# Antibody variants against ribosomal protein bL17

The target is large ribosomal subunit protein bL17 from Thermotoga maritima.

Target sequence: MRHRVKRHKLGRYGSHRKSLLRNLSREIVEHGSIVTTTAKAKALKTFMDKLVSKAIEAATTDDRARSVHLRRQINAVLGDRRLTNKLVDEIAKNYVGRRGGYVRVLRIGFRRGDAAEMSLVQLVEASSQEG

Starting antibody Fv, numbered sequentially along each chain: VH: QVQLQESGAGLVKPSETLSLTCGVAGGSIRFYFWSWIRQPPGKGLEWIGEILSSGVTNYNPSLKSRVTISVDTSKSQFSLKLSSVTAADTAVYYCARLYEENDHSGGFGYWGQGTLVTVSS VL: DIQMTQSPSILSASVGDRVTITCRASQSIRDWFAWYQQKPGKAPTLVIYDANNLVSGVPSRFSGTESGTEFTLTISSLQPDDFATYYCQQYYIFQWTFGQGTKLEIK

Backbone model:
């Protein structure tokens, strides 16, 4: 008798998307920027703006229990303690006082082969005047 | 306003490595693609490659086996190495940055003054 | 790769003339296209981006148009400062490529 393949595939769709966003988020936290397809870039911007906002709260709240909780949530996303600590303890400091817009997407043309539109996704410069 | 300036040796012997550095002033090096473009005397422009401060590079396939572009963010500089040069590599070498408008990149809006590199025995 | 072919190679004209320079892409590049001006001994300068957008500070006598894969730079009333070599460029599909140039000379 065959297994319940449809539920497993739906779960794999969810795990695949989470794994993709995790990998892309790690690259941004590690290097400050990545190049990916524009579709992935737009999804990643929304995801990363929320993650950075959470890291800022984790870094600035006076409520220690809240701070530990938020750090655990970030680590569940990144799956890497070092990158979690970098985001909360180093990167988030640059954005204290800023209300959103931590990550930008810049369309940079089309790649060879399949002509997929490519974008740069990067953490914005915190003191940038507009660049 | 961002300003770019090329530096390096103007004379290189055949089979050796051409090495240039571009200094970036008046803006951050961290947030843009930085390019090298060359022009043989009396001829047109050829894009060599680009780098992002994260280390991501893209190279012209016709040059890819001989080109290395690197960035030093602490010095606000990026560099070109072109190995195994011949007389065909004699050109004015420019560093450049992309023009950005709204949500996408355009052509090259910022250029260094250029530096002539002659490959001669 | 995408070939960019300019015409004419050399254009002779007088101050006050209306001139046009043409660039053809070997395939569709939408509006991911630029024009540059280069004077002897100087770096190129960006004149037009996205096919028809004038860079800030470029005189309004310059304009760009596109029709399919053909792009045109127009100077409505030629001034002495406009005698230069002009290059087109696509930035649609990697790798980035330039046209071979059009030299605009005084007649």
């Amino acid at each position: 008798m065959r297994h319940r393949v449809k539920r497993h595939k739906l779960g794999r769709y969810g795990s695949h998307r989470k794994s993709l966003l995790r990998n892309l988020s790690r690259e941004i936290v590690e290097h400050g920027s990545i190049v990916t397809t524009t579709a992935k870039a737009k999804a990643l911007k929304t995801f990363m703006d929320k993650l950075v906002s959470k890291a800022i709260e984790a870094a600035t709240t006076d409520d220690r229990a809240r701070s530990v909780h938020l750090r655990r949530q970030i680590n569940a996303v990144l799956g890497d303690r070092r990158l979690t600590n970098k985001l909360v303890d180093e990167i988030a400091k640059n954005y204290v006082g800023r209300r959103g817009g931590y990550v930008r997407v810049l369309r940079i043309g089309f790649r060879r082969g399949d002509a997929a539109e490519m974008s740069l996704v990067q953490l914005v410069e915190a003191s940038s005047q507009e660049g | 306003q961002v300003q770019l300036q090329e530096s390096g040796a103007g004379l290189v012997k055949p089979s050796e490595t051409l090495s240039l550095t571009c200094g970036v002033a008046g803006g951050s090096i961290r947030f843009y693609f930085w390019s090298w473009i060359r022009q043989p005397p009396g001829k047109g422009l050829e894009w060599i490659g680009e780098i992002l401060s994260s280390g991501v590079t893209n190279y012209n396939p016709s040059l890819k086996s001989r080109v290395t572009i690197s960035v030093d963010t602490s010095k606000s500089q990026f560099s070109l190495k072109l190995s195994s040069v011949t007389a065909a590599d004699t050109a004015v070498y420019y560093c450049a940055r992309l023009y950005e408008e709204n949500d996408h990149s355009g052509g090259f809006g910022y250029w260094g003054q250029g530096t002539l590199v002659t490959v001669s025995s | 790769d995408i070939q960019m072919t300019q015409s004419p190679s050399i254009l002779s004209a007088s101050v006050g003339d209306r001139v046009t320079i043409t660039c053809r892409a070997s395939q569709s590049i939408r509006d991911w296209f630029a024009w540059y001006q280069q004077k002897p001994g100087k770096a190129p300068t960006l004149v037009i981006y996205d096919a028809n957008n004038l860079v800030s500070g470029v005189p309004s006598r310059f304009s760009g148009t596109e029709s399919g894969t053909e792009f045109t730079l127009t100077i409505s009333s030629l001034q002495p400062d406009d005698f230069a070599t002009y290059y087109c460029q696509q930035y649609y599909i990697f790798q980035w490529t330039f046209g071979q140039g059009t030299k605009l000379e005084i007649k």

Every structure and outcome here reflects a computed view of the interface, not a laboratory measurement.

## Heavy-chain H to K at position 104, light-chain W to Y at position 32

In the starting design, heavy-chain H104 in CDR-H3 rests against target R107, and light-chain W32 in CDR-L1 covers target R107 through F110. Predicted binding strength seems lower than for the parent, meaning the best design so far.

K104 only grazes target L106. Y32 hydrogen-bonds to target E117 but leaves I108, and the antibody shifts. The smaller ring may cover the strand less well, though either replacement could be responsible. Neither is kept.

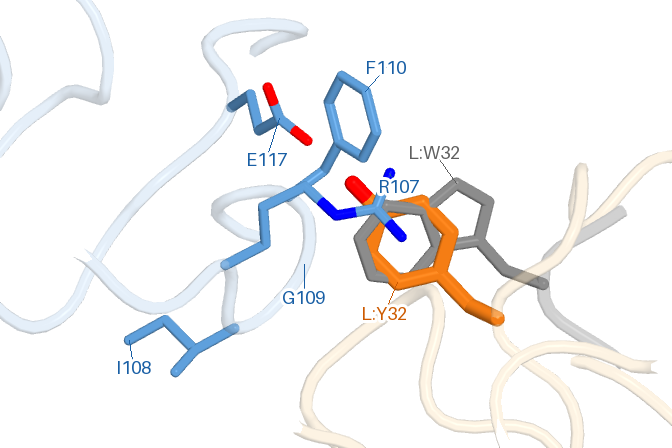
Light-chain W (gray) to Y (orange) at position 32, with target R107 through F110 and E117 (blue). The close-ups each come from a single predicted structure, whose polar contacts are dashed; only those that persist from model to model count as bonds in the text.

## Heavy-chain H to R at position 104, light-chain F to L at position 94

Heavy-chain H104 touches target R107, while light-chain F94 in CDR-L3 shares a backbone hydrogen bond with target F110. The prediction is improved binding relative to the parent.

R104 lies against target R107 despite their like charges, and heavy-chain D103 loses its salt bridge there. The L94 backbone now bonds to target R112, and heavy-chain S105 reaches target I108. The trial cannot separate the two replacements, and both carry forward.

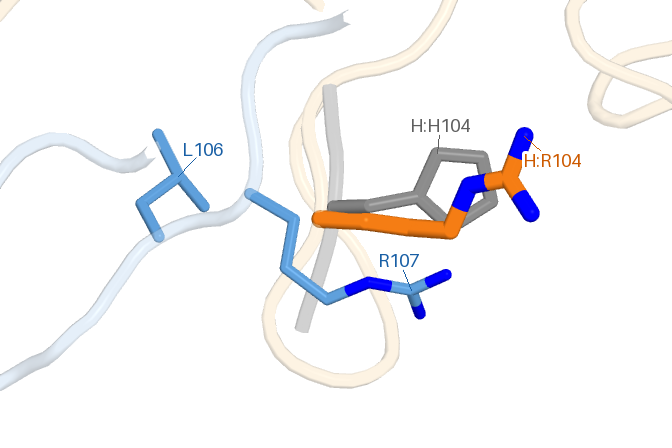
Heavy-chain H to R at position 104, with target L106 and R107.

## Heavy-chain S to L at position 105

S105 in CDR-H3 hydrogen-bonds to the backbone of target R107 and touches I108. The variant shows slightly better predicted binding.

Leucine retains the backbone-to-backbone bond and contacts both target L106 and I108, whose nonpolar side chains probably favor a hydrophobic partner. This variant becomes the parent.

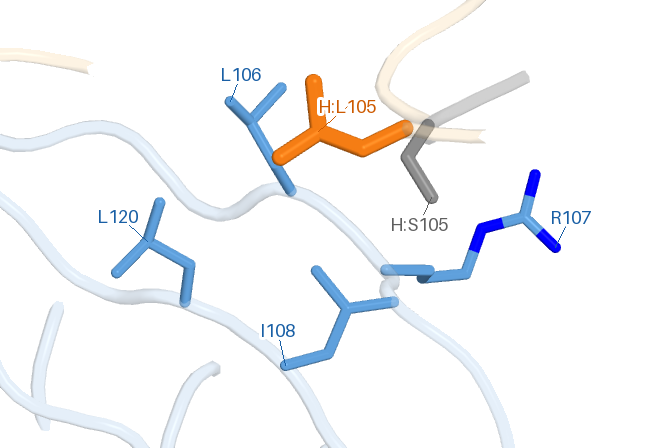
Heavy-chain S to L at position 105, with target L106 through I108 and L120.

## Light-chain I to S at position 93

I93 in CDR-L3 lies against target F110 and R112. Modelled binding strength seems level with the parent.

Serine scarcely reaches target F110, but light-chain L94 settles against target I108, G109 and R111, perhaps compensating. The parent stays.

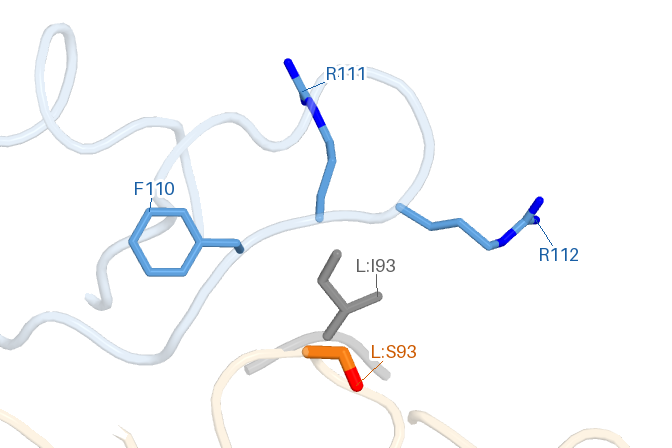
Light-chain I to S at position 93, with target F110 through R112.

## Heavy-chain F to L at position 33

F33 in CDR-H1 contacts target V35 and I108. The prediction is essentially unchanged binding.

Leucine only brushes target I108, while nearby backbone groups gain hydrogen bonds to target S33 and E125, which may offset the loss. F33 is retained.

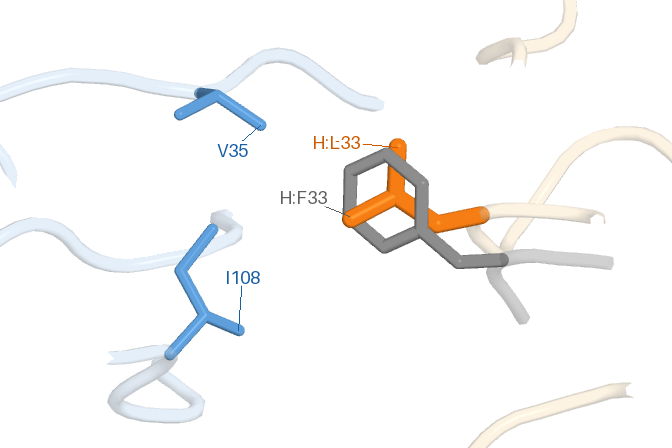
Heavy-chain F to L at position 33, with target V35 and I108.

## Heavy-chain V to I at position 56, light-chain Q to P at position 95

Heavy-chain V56 in CDR-H2 has no stable target contact, and light-chain Q95 skims target R112. The variant shows about the same predicted binding.

I56 and P95 merely graze target V35 and R112, respectively, suggesting that both positions are peripheral. Neither is adopted.

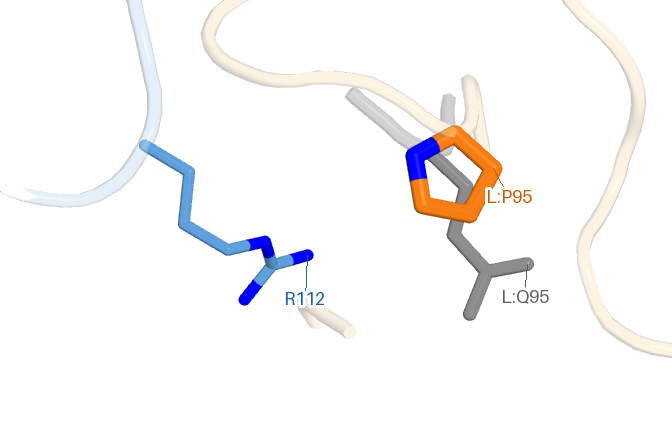
Light-chain Q to P at position 95, with target R112.

## Heavy-chain L to I at position 105, light-chain I to S at position 93

Heavy-chain L105 contacts target L106 through I108, and light-chain I93 meets target F110 and R112. Computed binding strength seems level with the parent.

I105 preserves leucine's contacts. S93 again gives up packing, possibly balanced by a new salt bridge from light-chain D1 to target R112. The parent stays.

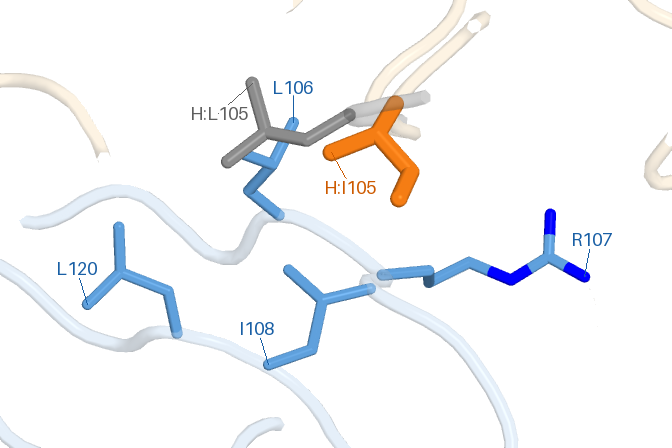
Heavy-chain L to I at position 105, with target L106 through I108 and L120.

## Heavy-chain F to S at position 31 and L to Q at position 52

F31 in CDR-H1 lies across target Q122, V124 and E125, while L52 in CDR-H2 meets target S33 and L120. The prediction is slightly weakened binding.

S31 hydrogen-bonds to target E125, and Q52 hardly reaches target S33 and V35. The polar contacts apparently do not repay the lost packing, and the pair is dropped.

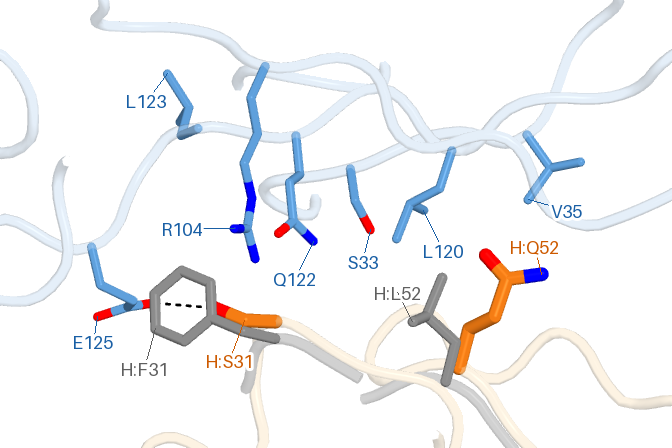
Heavy-chain F to S at position 31 and L to Q at position 52, with target S33, V35, L120, Q122 and E125.

## Light-chain Y to T at position 92 and W to M at position 96

In CDR-L3, Y92 holds target F110 through packing and a backbone hydrogen bond, while W96 brushes target I108. The variant shows poorer predicted binding.

T92 still touches target F110, but the backbone bond passes to light-chain I93, and M96 makes no lasting contact. Removing two aromatic side chains may unsettle the loop. Neither replacement is kept.

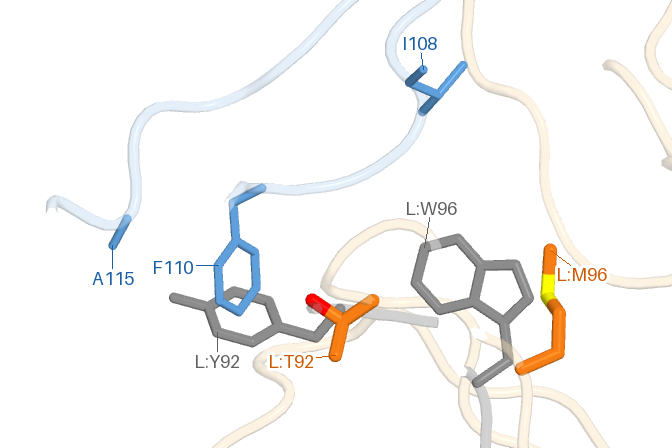
Light-chain Y to T at position 92 and W to M at position 96, with target I108, F110 and A115.

## Light-chain R to W at position 30

This CDR-L1 arginine leans on target F110. Predicted binding strength seems lower than for the parent.

Tryptophan finds no stable contact, perhaps because its rigid ring cannot follow arginine's flexible chain. Arginine stays.

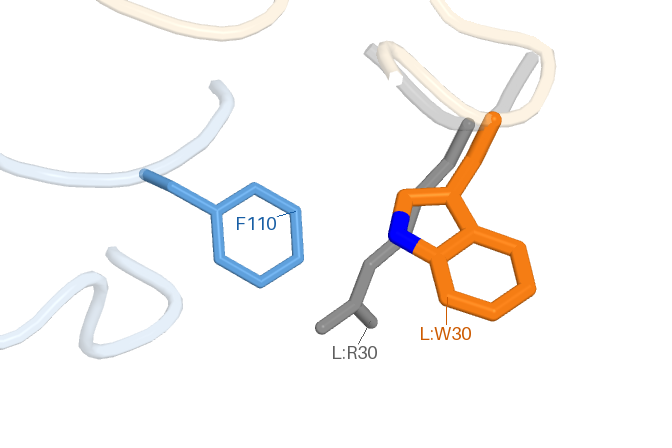
Light-chain R to W at position 30, with target F110.

## Heavy-chain L to H at position 52 and R to Y at position 104

L52 contacts target S33 and L120, and heavy-chain R104 sits near target R107. The prediction is greatly weakened binding.

The antibody cannot be placed reliably on the target, so contacts offer no explanation. The pair is dropped.

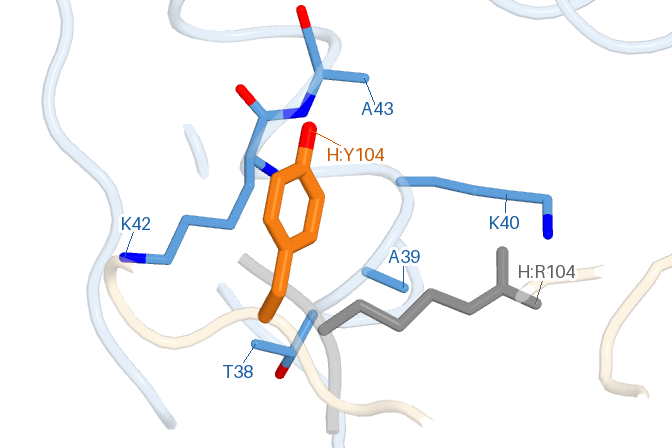
Heavy-chain R to Y at position 104, with the parent overlaid on the new pose near target T38, A39, K40, K42 and A43.

## Heavy-chain E to I at position 100

E100 in CDR-H3 forms a salt bridge with target R104 and touches target L106. The variant shows slightly poorer predicted binding.

Isoleucine still touches target L106 but cannot pair with a charge, a likely source of the small cost. E100 stays.

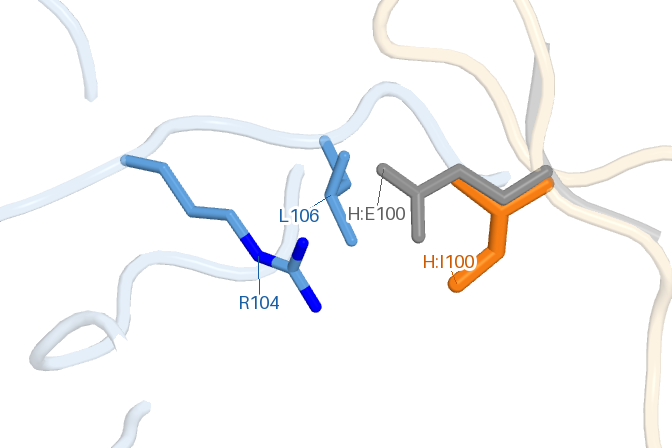
Heavy-chain E to I at position 100, with target R104 and L106.

## Heavy-chain R to Y at position 104

Heavy-chain R104 places its positive charge near that of target R107. Modelled binding strength seems far lower than for the parent.

Tyrosine packs against and hydrogen-bonds to target R107, and heavy-chain D103 regains its salt bridge. These favorable-looking contacts do not explain the loss, but this replacement alone suffices to cause it. Arginine stays.

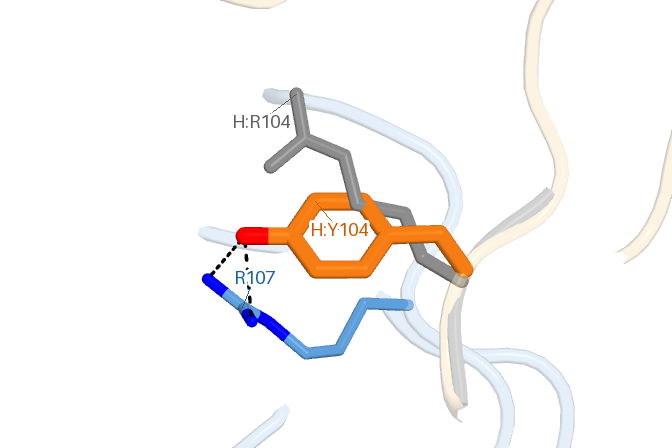
Heavy-chain R to Y at position 104, with target R107.

## Heavy-chain D to L at position 103, light-chain W to R at position 32

Heavy-chain D103 pairs its backbone with target R107, and light-chain W32 spans target R107 through F110. The prediction is weakened binding relative to the parent.

L103 keeps the backbone bond and adds contact with target L106, whereas R32 offers just a hydrogen bond to the target I108 backbone. Losing the broad ring is a plausible cause, though not an isolated one. Neither is kept.

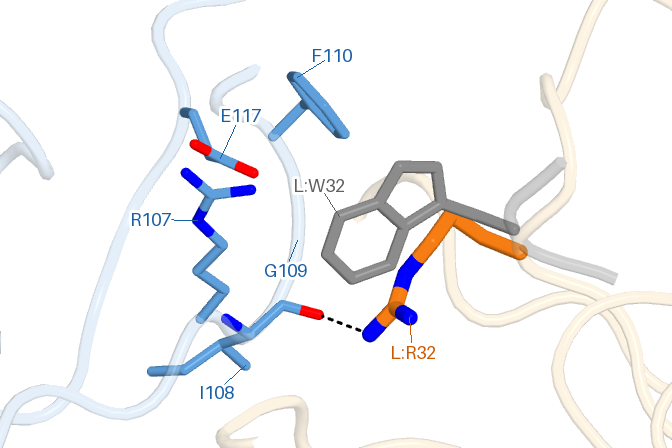
Light-chain W to R at position 32, with target R107 through F110 and E117.

## Light-chain N to S at position 52 and Y to F at position 92

N52 in CDR-L2 has no consistent target contact, while Y92 engages target F110. The variant shows essentially unchanged predicted binding.

S52 also stays clear, and F92 preserves both packing and backbone bond, so the tyrosine hydroxyl appears dispensable. The parent stays.

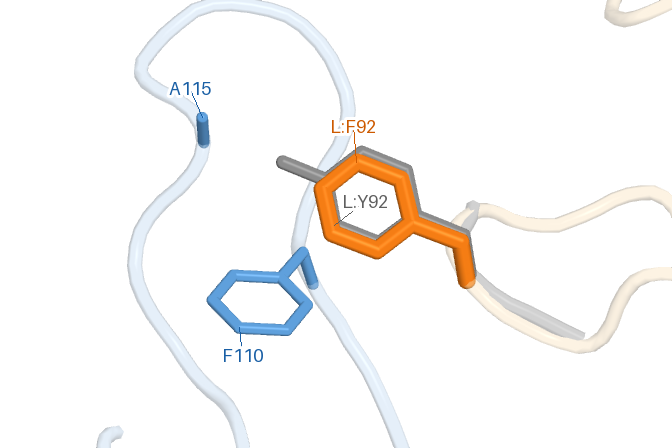
Light-chain Y to F at position 92, with target F110 and A115.

## Heavy-chain F to K at position 31 and L to W at position 105

F31 covers target Q122, V124 and E125, and L105 meets target L106 through I108. Computed binding strength seems level with the parent.

K31 moves against the like-charged target R104, bonding to it through the backbone, while W105 extends to target L120. A loss and a gain may cancel. Neither is adopted.

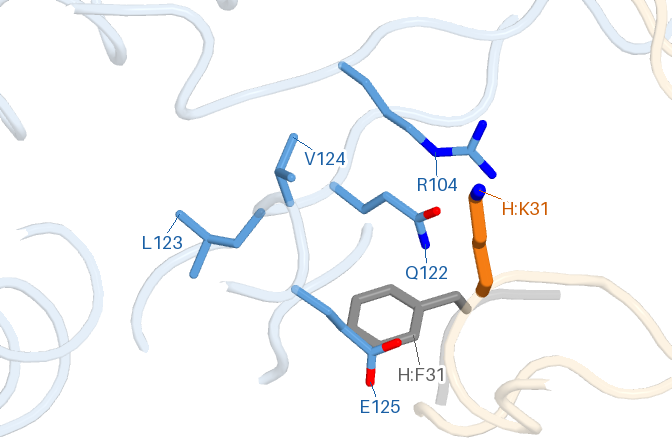
Heavy-chain F to K at position 31, with target R104 and Q122 through E125.

## Light-chain L to S at position 94

L94 hydrogen-bonds to target R112 through its backbone. The prediction is essentially unchanged binding.

Serine makes the same bond, which probably explains the tolerance. L94 is retained.

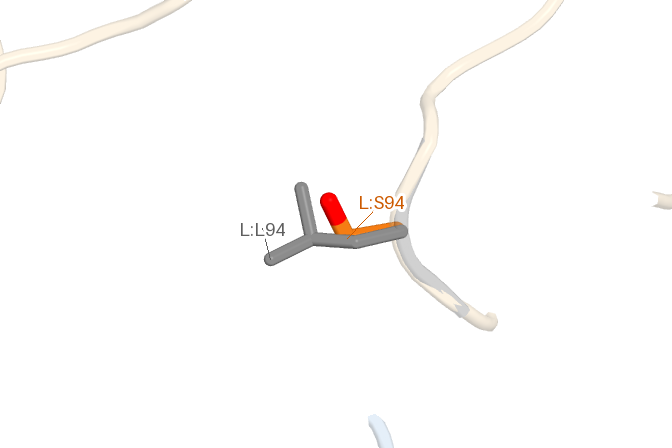
Light-chain L to S at position 94, with no target residue near enough to draw.

## Heavy-chain Y to N at position 32, light-chain Y to F at position 92

Heavy-chain Y32 in CDR-H1 grazes target R104, and light-chain Y92 holds target F110. The variant shows about the same predicted binding.

N32 only skims target Q122, and F92 again keeps tyrosine's contacts, so little seems at stake. The parent stays.

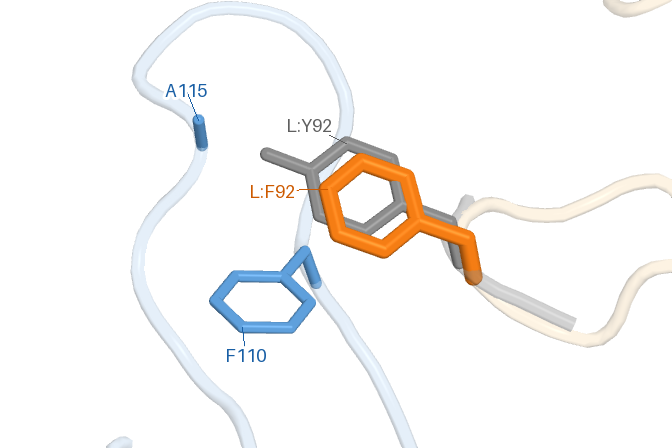
Light-chain Y to F at position 92, with target F110 and A115.

## Heavy-chain L to I at position 105, light-chain W to Y at position 96

Heavy-chain L105 lies along target L106 through I108, and light-chain W96 brushes target I108. Predicted binding strength seems slightly higher than for the parent.

Both new residues repeat the old contacts, leaving the small gain unexplained. Both carry forward.

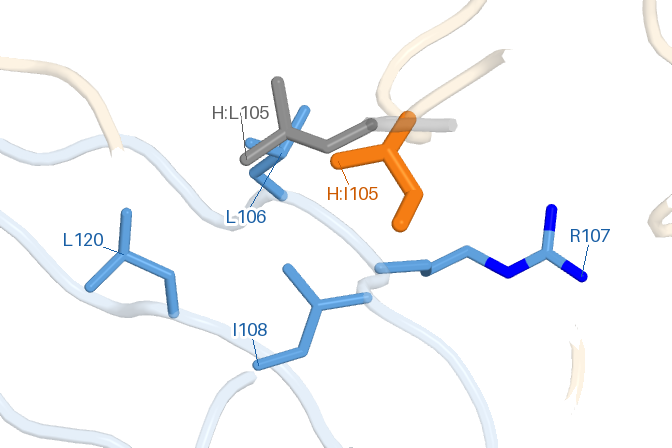
Heavy-chain L to I at position 105, with target L106 through I108 and L120.

## The resulting design and the target's preferences

The best design carries heavy-chain R104 and I105 with light-chain L94 and Y96. It has a confidently modelled interface and is predicted to bind far better than the start.

Final sequence: VH: QVQLQESGAGLVKPSETLSLTCGVAGGSIRFYFWSWIRQPPGKGLEWIGEILSSGVTNYNPSLKSRVTISVDTSKSQFSLKLSSVTAADTAVYYCARLYEENDRIGGFGYWGQGTLVTVSS VL: DIQMTQSPSILSASVGDRVTITCRASQSIRDWFAWYQQKPGKAPTLVIYDANNLVSGVPSRFSGTESGTEFTLTISSLQPDDFATYYCQQYYILQYTFGQGTKLEIK

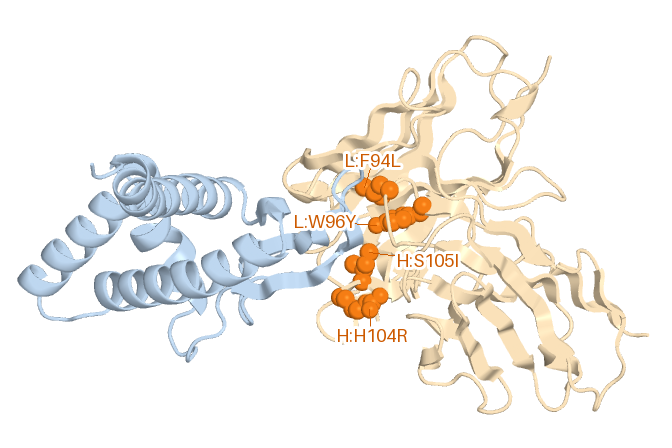
The final complex, with the target pale blue, the antibody pale orange and side chains that differ from the start as orange spheres.

The predictions favor a binder that follows target L106 through R112, with backbone hydrogen bonds from heavy-chain positions 103 and 105 and light-chain positions 92 and 94. On the heavy chain, they favor a hydrophobic residue at 105 against target L106 and I108, and arginine at 104 despite the neighboring positive charge. Milder preferences are glutamate at 100, opposite target R104, and nonpolar packing from the pair at 31 and 52.

On the light chain, they favor surrounding target F110 with arginine at 30, tryptophan at 32 and an aromatic ring at 92, although the last two rest on paired replacements. Positions 93 and 94 each tolerate serine.

The predictions argue most strongly against tyrosine at heavy-chain 104. They also disfavor tryptophan at light-chain 30 and removing the rings at light-chain 92 and 96 together.